Mutating an antibody Fv against the plasmid maintenance system killer

The target was the plasmid maintenance system killer from Acetobacteraceae.

Target sequence: MEIDSIAHKGLRRFFETGNAKGLVGDINRLRKMLAFIDAAGSLEELSVPPNYGLHPLTGDRAGTWSMTVTKNWRLTFRVSEAGALLDMTLEDYHGS

Starting Fv, numbered sequentially along each chain: VH: QVQLVQSGAEVKKPGASVKVSCKASGYSVDNSSINWVRQAPGQGLEWMGEIEFENGKTYYDEKFQGRVTMTRDTSISTAYMELSRLRSDDTAVYYCARRPGRPSSSFIYWGQGTTVTVSS VL: DIQMTQSPSFLSASVGDRVTITCRASQSISNYLAWYQQKPEKAPKRLIYKASSLQSGVPSRFSGSGSGTEFTLTISSLQPEDFATYYCQQYDSRPWTFGQGTKLEIK

Folding the sequences together gives this model.
Amino acid sequence: MEIDSIAHKGLRRFFETGNAKGLVGDINRLRKMLAFIDAAGSLEELSVPPNYGLHPLTGDRAGTWSMTVTKNWRLTFRVSEAGALLDMTLEDYHGS
Amino acid sequence: QVQLVQSGAEVKKPGASVKVSCKASGYSVDNSSINWVRQAPGQGLEWMGEIEFENGKTYYDEKFQGRVTMTRDTSISTAYMELSRLRSDDTAVYYCARRPGRPSSSFIYWGQGTTVTVSS
Amino acid sequence: DIQMTQSPSFLSASVGDRVTITCRASQSISNYLAWYQQKPEKAPKRLIYKASSLQSGVPSRFSGSGSGTEFTLTISSLQPEDFATYYCQQYDSRPWTFGQGTKLEIK
């Protein structure tokens, strides 16, 4: 799926250049997740690896999807009608 | 929903200028560029130039250098293309198109087009 | 500038036919090639990016292949709604350039 926009500046630099300055967490896992997302053809394909934990958020966050980077970090994004990923960011997760 | 909405059709005389607007919605515009592509009647697609929304940096095709000016107003998420010293062969449909904020990306979203007719 | 040359310029085919359109770049563009469909009086619609990646919502009968300088768009079983003009476009380096287009008519 095409990553259209990345709201997190450190993540954008990492995705575009490989430079991880300003990122926290498991950089190797994040690299693999981004490569997998870039190669996947649909949200259904993104949901196949159970350890990525793809799920939609609810309530005030409806329309946003979440994937698990680490225990404490989530990769979140919206999906456009053209199937592109919008406003991708890293979020600090402290439980539900 | 990502959307690009352009200003309405224009009729101009040779030697005049035209300014076409492109309002973007449904995403954070700071992470993308707006490209302008025109199509003369019965002809193919012709890239005119691009403006990066975050920094206002522009890139113009050599054919239009000196006649085209691209600007943006971040407060209303709108890009503009102004073409001066119009000739009859500038009669075309002018599209804005969004390129994702990546170096190697193509046009995923298009405006509806703005018909500009240049006639005496 | 990178020149893009499409072949054929005009194509007539029947519903159910397999159709192939080719695009040649004047220098290597790696896989930075997109295919667009344009119907009369409408904006172009992107079908394929990165030479072979199908945009979501585009029917699976469309496929793209190639890298470097030679690229193809294939429609495996032509449908009536596929009547349109098709453009390739390179996005390896500015200026971004398009092929001249292929007009596809359904018999």

Every structure and outcome here reflects a computed view of the interface, not a laboratory measurement.

The first design combined Y to N at heavy position 27, P to Y at heavy position 100 and Y to R at light position 49. Once these mutations were made, the binder was predicted to grip more loosely than the starting Fv. Heavy Y27, in CDR-H1, had grazed target R78, L86 and D87. Heavy P100, in CDR-H3, had rested against target D4, and light framework Y49 against target E2. The mutant could not be placed reliably, leaving the cause unresolved, and the starting Fv remained the working design.

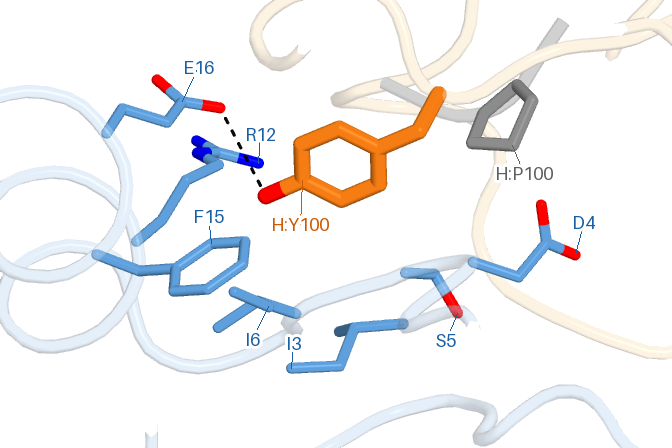
P to Y at heavy position 100 near target D4, R12 and F15, with the old side chain gray, the new one orange and target residues blue. Only one of the repeated predictions is pictured each time, with dashes for its possible hydrogen bonds; some don't hold up in repeat predictions, and the text doesn't count them.

The binder bearing N to S at heavy position 31 and G to V at heavy position 101 was predicted to engage the target more tightly. Heavy S31 settled against target R12, which the asparagine had only brushed. Where the glycine had skimmed target D4 and E16, heavy V101 packed against D4 and made backbone hydrogen bonds with I3 and D4. Valine favors an extended backbone and may have helped CDR-H3 pair with this target loop, although neither mutation was tested alone. Light K50 lost its salt bridge to target D38, but both mutations were kept.

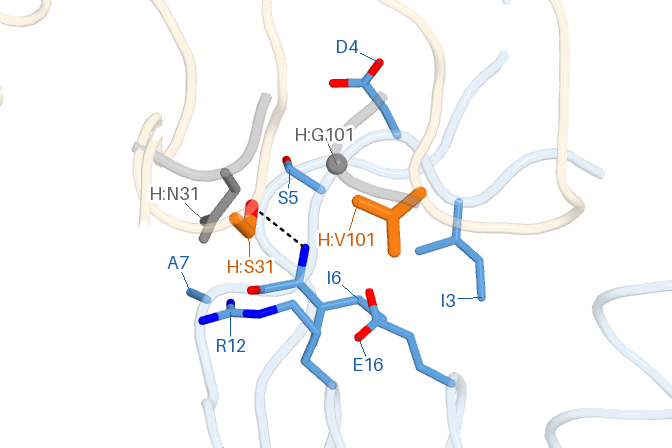
G to V at heavy position 101 and N to S at heavy position 31, near target I3, D4 and R12.

Following S to R at heavy position 28 and R to G at heavy position 98, predicted binding was greatly reduced. Heavy S28 had touched target A7 and hydrogen bonded through its backbone to target D87. Heavy R98 had held target D4 by a salt bridge and a hydrogen bond. No dependable structure emerged, but losing that charge pair was a plausible cause. The pair was discarded.

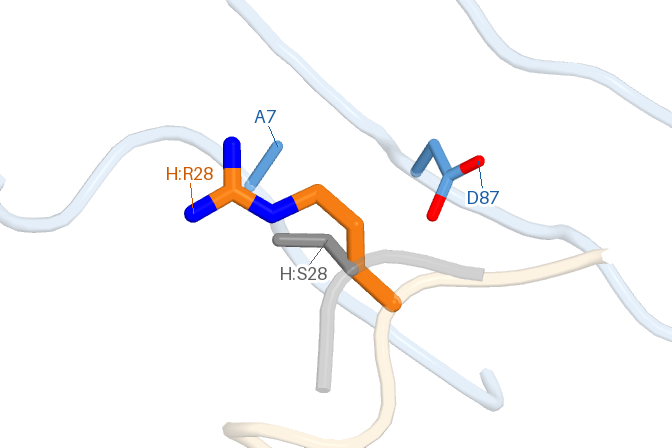
S to R at heavy position 28, beside target A7 and D87.

Three heavy mutations, S to Q at position 33, E to K at position 52 and I to L at position 108, probably brought a gain in affinity, according to the prediction. Heavy positions 33 and 52 made no lasting target contact before or after, and heavy L108 lay against target A82 as the isoleucine had. Elsewhere, heavy S31 gained packing with target I6, and heavy V101 with target I3 and S5, while light Q55 lost its packing with target A82. The benefit may therefore have been indirect. All three entered the working design.

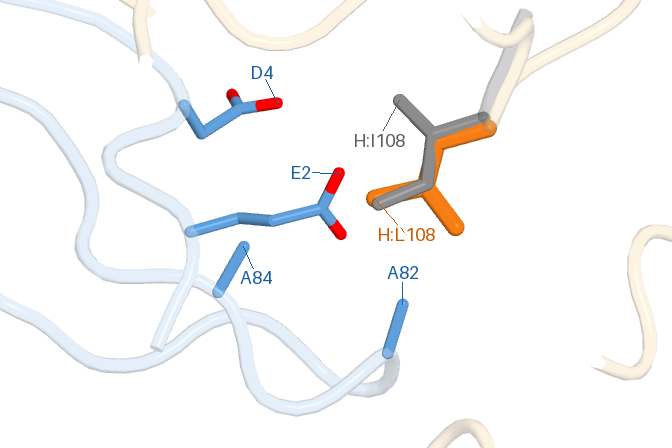
I to L at heavy position 108, near target D4, A82 and A84.

Modelling placed Y to F at heavy position 27 with S to P at heavy position 28 below the working design. Heavy F27 still only grazed the target, but no longer reached its R78 or L86. Heavy P28 lay against target S5, A7 and D87 without the backbone hydrogen bond to D87. Proline has no amide hydrogen to donate, which may explain the loss. Neither mutation was retained.

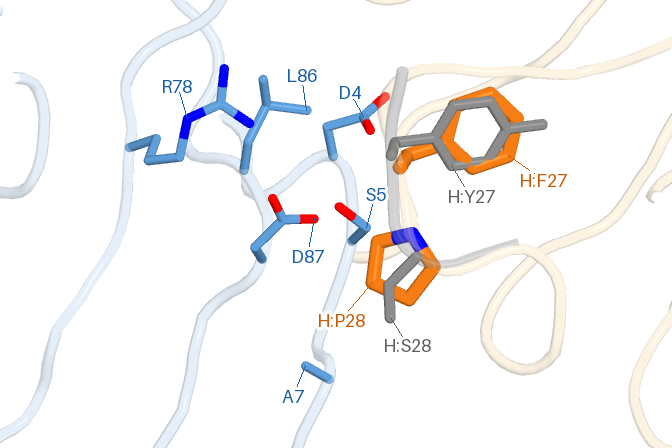
S to P at heavy position 28 and Y to F at heavy position 27, near target S5, A7 and D87.

With S to T at heavy position 28 and S to D at heavy position 31, the binder was expected to hold the target more loosely. Heavy T28 added a hydrogen bond to target D87 but gave up contact with target A7. Heavy D31 formed a salt bridge with target R12, yet also sat near target E16, where repulsion may have offset the attraction. The working design stood.

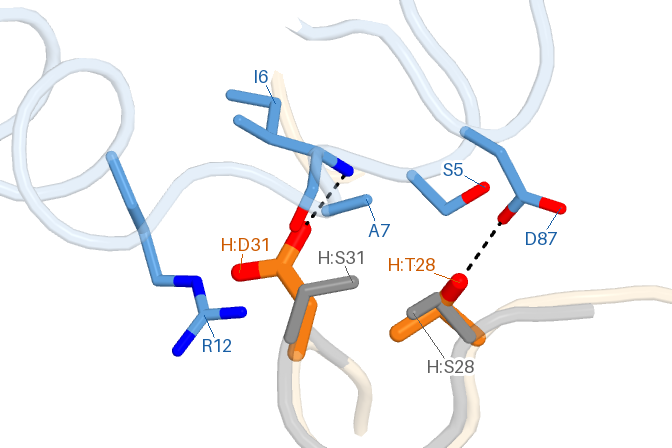
S to D at heavy position 31 and S to T at heavy position 28, near target A7, R12 and D87.

The design carrying only P to N at heavy position 103 engaged the target less tightly in the prediction and was dropped. The proline had leaned on target E2, whereas the asparagine found no stable partner. Heavy R102 also lost its backbone bond to target I3, and heavy S31 its packing with target I6. The rigid proline ring probably helped to shape CDR-H3.

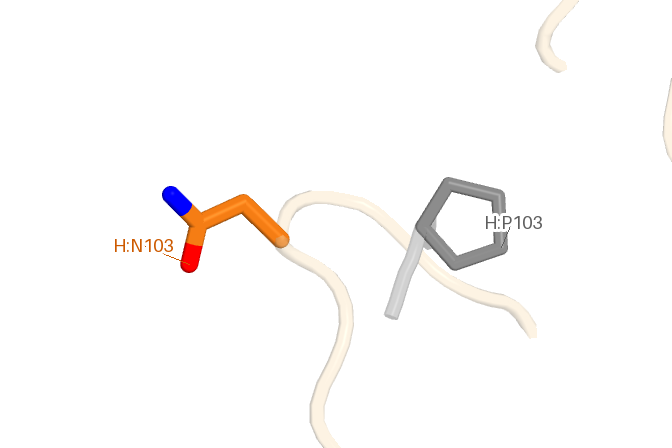
P to N at heavy position 103, with the earlier binder superimposed on the new pose.

After R to T at heavy position 98 and Y to W at light position 49, computed binding fell sharply. No credible complex was obtained. Threonine could not replace the salt bridge from heavy R98 to target D4, and the larger tryptophan may have fitted poorly where light Y49 had met target E2. Either could have been responsible, and both were rejected.

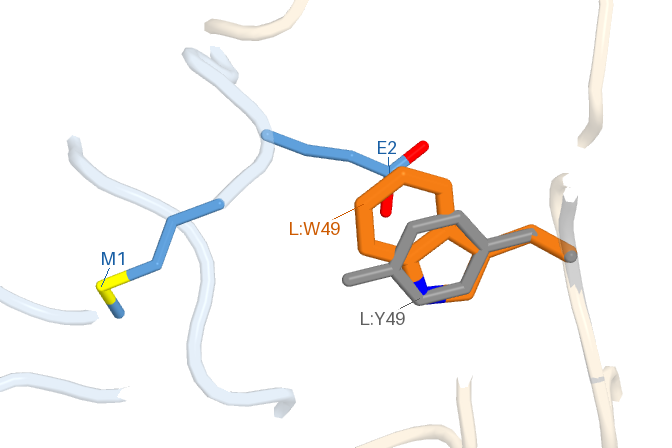
Y to W at light position 49, overlaid on the earlier pose beside target M1 and E2.

For Y to K at heavy position 27, the prediction pointed to a large loss in affinity. The tyrosine had made only glancing contact with target S5, R78, L86 and D87, yet the lysine mutant had no reliable placement. Such light contacts did not explain the effect, and the ring may instead have supported the fold of CDR-H1. The tyrosine stayed.

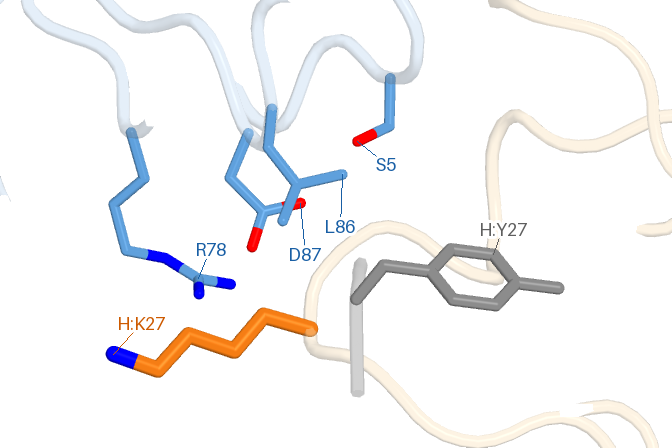
Y to K at heavy position 27, overlaid on the earlier pose near target R78, L86 and D87.

The calculation put R to G at heavy position 98 with R to A at heavy position 102 far below the working design. Heavy R102 had lain along target I3 and F15 and paired with target D38, while heavy R98 had paired with target D4. The mutant's binding geometry was uncertain, but stripping the positive partners from both acids was the likely cause. Both arginines were kept.

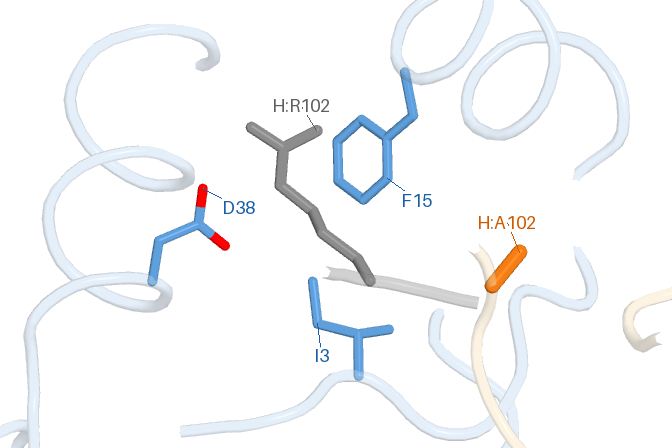
R to A at heavy position 102, overlaid on the earlier pose near target I3, F15 and D38.

Once P to L at heavy position 100 and V to G at heavy position 101 were made, the modelled grip was far looser. Heavy P100 had touched target E2, and heavy V101 had covered target I3 through I6. No convincing arrangement was found for the mutant, perhaps because replacing two conformationally restricted residues left the loop too flexible. The design was set aside.

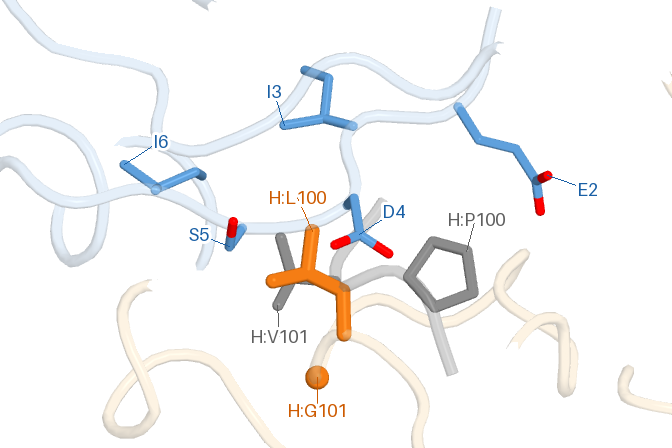
P to L at heavy position 100 and V to G at heavy position 101, overlaid on the earlier pose along target E2 to I6.

The binder bearing S to K at heavy position 104 was computed to engage the target more tightly. The serine had brushed target E2, and the lysine made no persistent contact, so no direct interaction explained the gain. Heavy P100 regained target D4 and heavy V101 reached target R12 and F15, while heavy S31 released target I6 and heavy R98 lost its hydrogen bond to the target D4 backbone. The loop appeared to have reseated, and this became the working design.

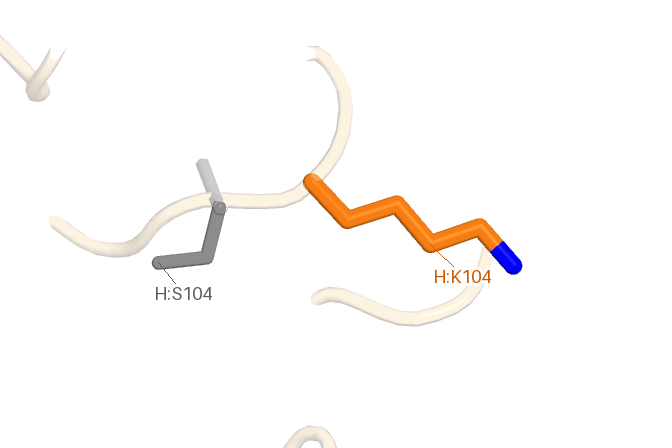
S to K at heavy position 104, with the earlier binder superimposed on the new pose.

Following S to F at heavy position 28 and S to K at heavy position 31, predicted binding was reduced. Heavy F28 kept the backbone bond to target D87 but lost target A7. Heavy K31 replaced packing against target R12 with a nearby like charge, and heavy V101 lost target I6, R12 and F15. Repulsion and bulk may both have contributed, and neither mutation was adopted.

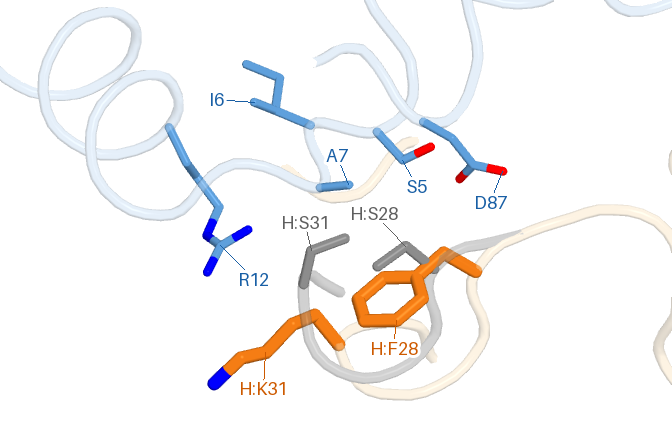
S to F at heavy position 28 and S to K at heavy position 31, near target A7, R12 and D87.

The heavy mutations S to D at position 31, K to Y at position 52 and R to I at position 102 gave a large expected loss in affinity. Heavy D31 gained a salt bridge to target R12, and heavy Y52, like the lysine, had no steady partner. Heavy I102 still touched target F15 but could not pair with target D38, suggesting that hydrophobic contact alone was insufficient there. Heavy V101 also lost target I6 and R12. None of the three was kept.

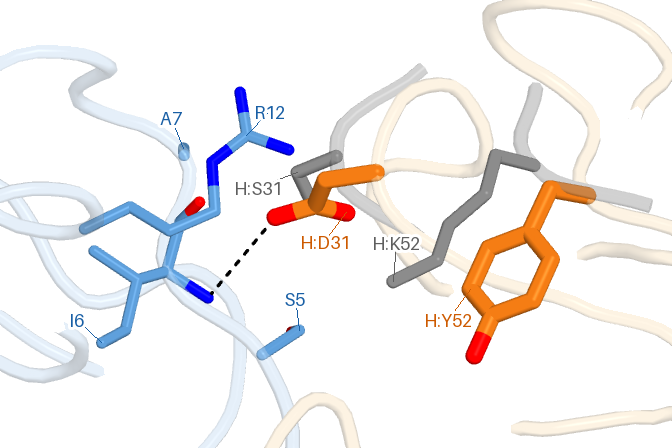
S to D at heavy position 31 and K to Y at heavy position 52, with target I6, A7 and R12.

Modelling ranked S to Y at heavy position 31 with V to G at heavy position 101 below the working design, which was retained. Heavy Y31 met target R12 as the serine had. Heavy G101 preserved the backbone bond to target D4 but none of the valine's packing, which suggested that the side chain mattered beyond backbone pairing.

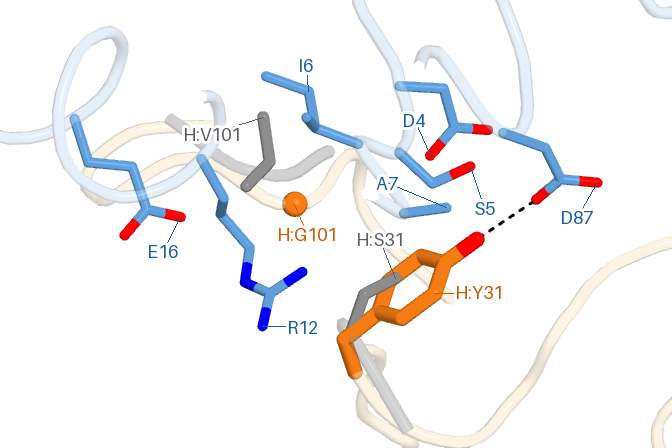
V to G at heavy position 101 and S to Y at heavy position 31, near target D4, I6 and R12.

With S to D at heavy position 28 and S to A at heavy position 106, the binder was predicted to grip more tightly. Heavy D28 kept the serine's contacts with target A7 and D87, and heavy position 106 had no stable contact in either form. Heavy S31 recovered its hydrogen bond to the target I6 backbone, hinting at a better seated CDR-H1, although contacts at the mutated sites did not explain the gain. Both mutations were kept.

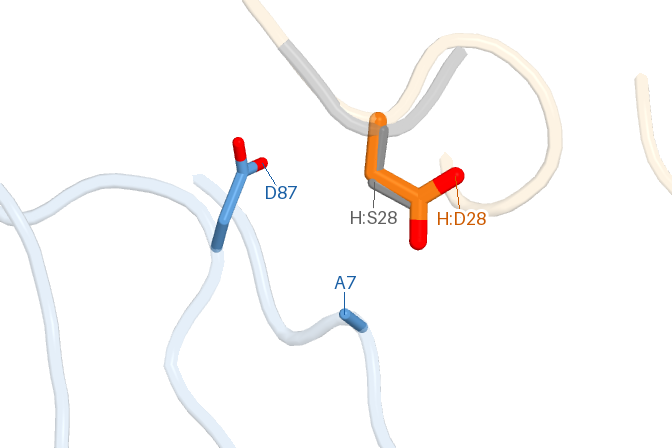
S to D at heavy position 28, beside target A7 and D87.

This design was the best overall, with predicted binding far better than that of the start. Its new residues, all on the heavy chain, were D28, S31, Q33, K52, V101, K104, A106 and L108.

Final sequence: VH: QVQLVQSGAEVKKPGASVKVSCKASGYDVDSSQINWVRQAPGQGLEWMGEIKFENGKTYYDEKFQGRVTMTRDTSISTAYMELSRLRSDDTAVYYCARRPVRPKSAFLYWGQGTTVTVSS VL: DIQMTQSPSFLSASVGDRVTITCRASQSISNYLAWYQQKPEKAPKRLIYKASSLQSGVPSRFSGSGSGTEFTLTISSLQPEDFATYYCQQYDSRPWTFGQGTKLEIK

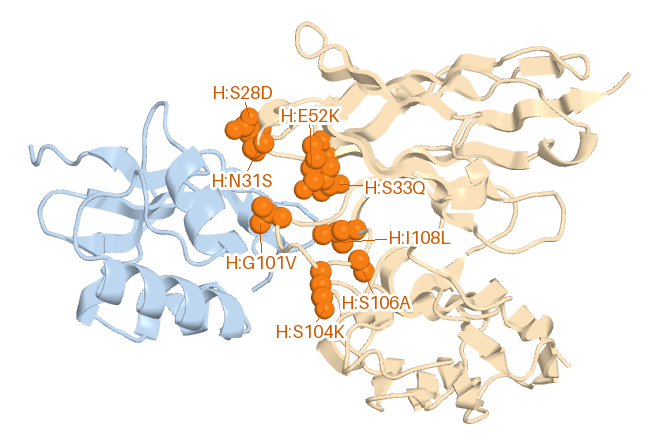
The whole final complex, with the target pale blue, the binder pale orange and side chains that differ from the start as orange spheres.

The predictions favored a CDR-H3 that combined backbone pairing, compact packing and positive charge. Heavy V101 bonded to the target D4 backbone and nestled among target I3, I6, R12, F15 and E16. Heavy R98 and R102 paired with target D4 and D38, and every design replacing either fared far worse, though always alongside other mutations. Proline was favored at heavy position 103 and, less certainly, at 100, as was lysine at 104. Around this core, heavy E54 paired with target K9 and R12, light R46 and Y49 met target E2, and heavy L108 and Y109 covered target A82.

In CDR-H1, the predictions favored tyrosine at heavy position 27, a small residue at 28 that preserved both the target A7 contact and the backbone bond to target D87, and serine at 31. They weighed against removing the CDR-H3 arginines or prolines, returning heavy position 101 to glycine, or placing charge or bulk at heavy position 31, even when doing so created a salt bridge.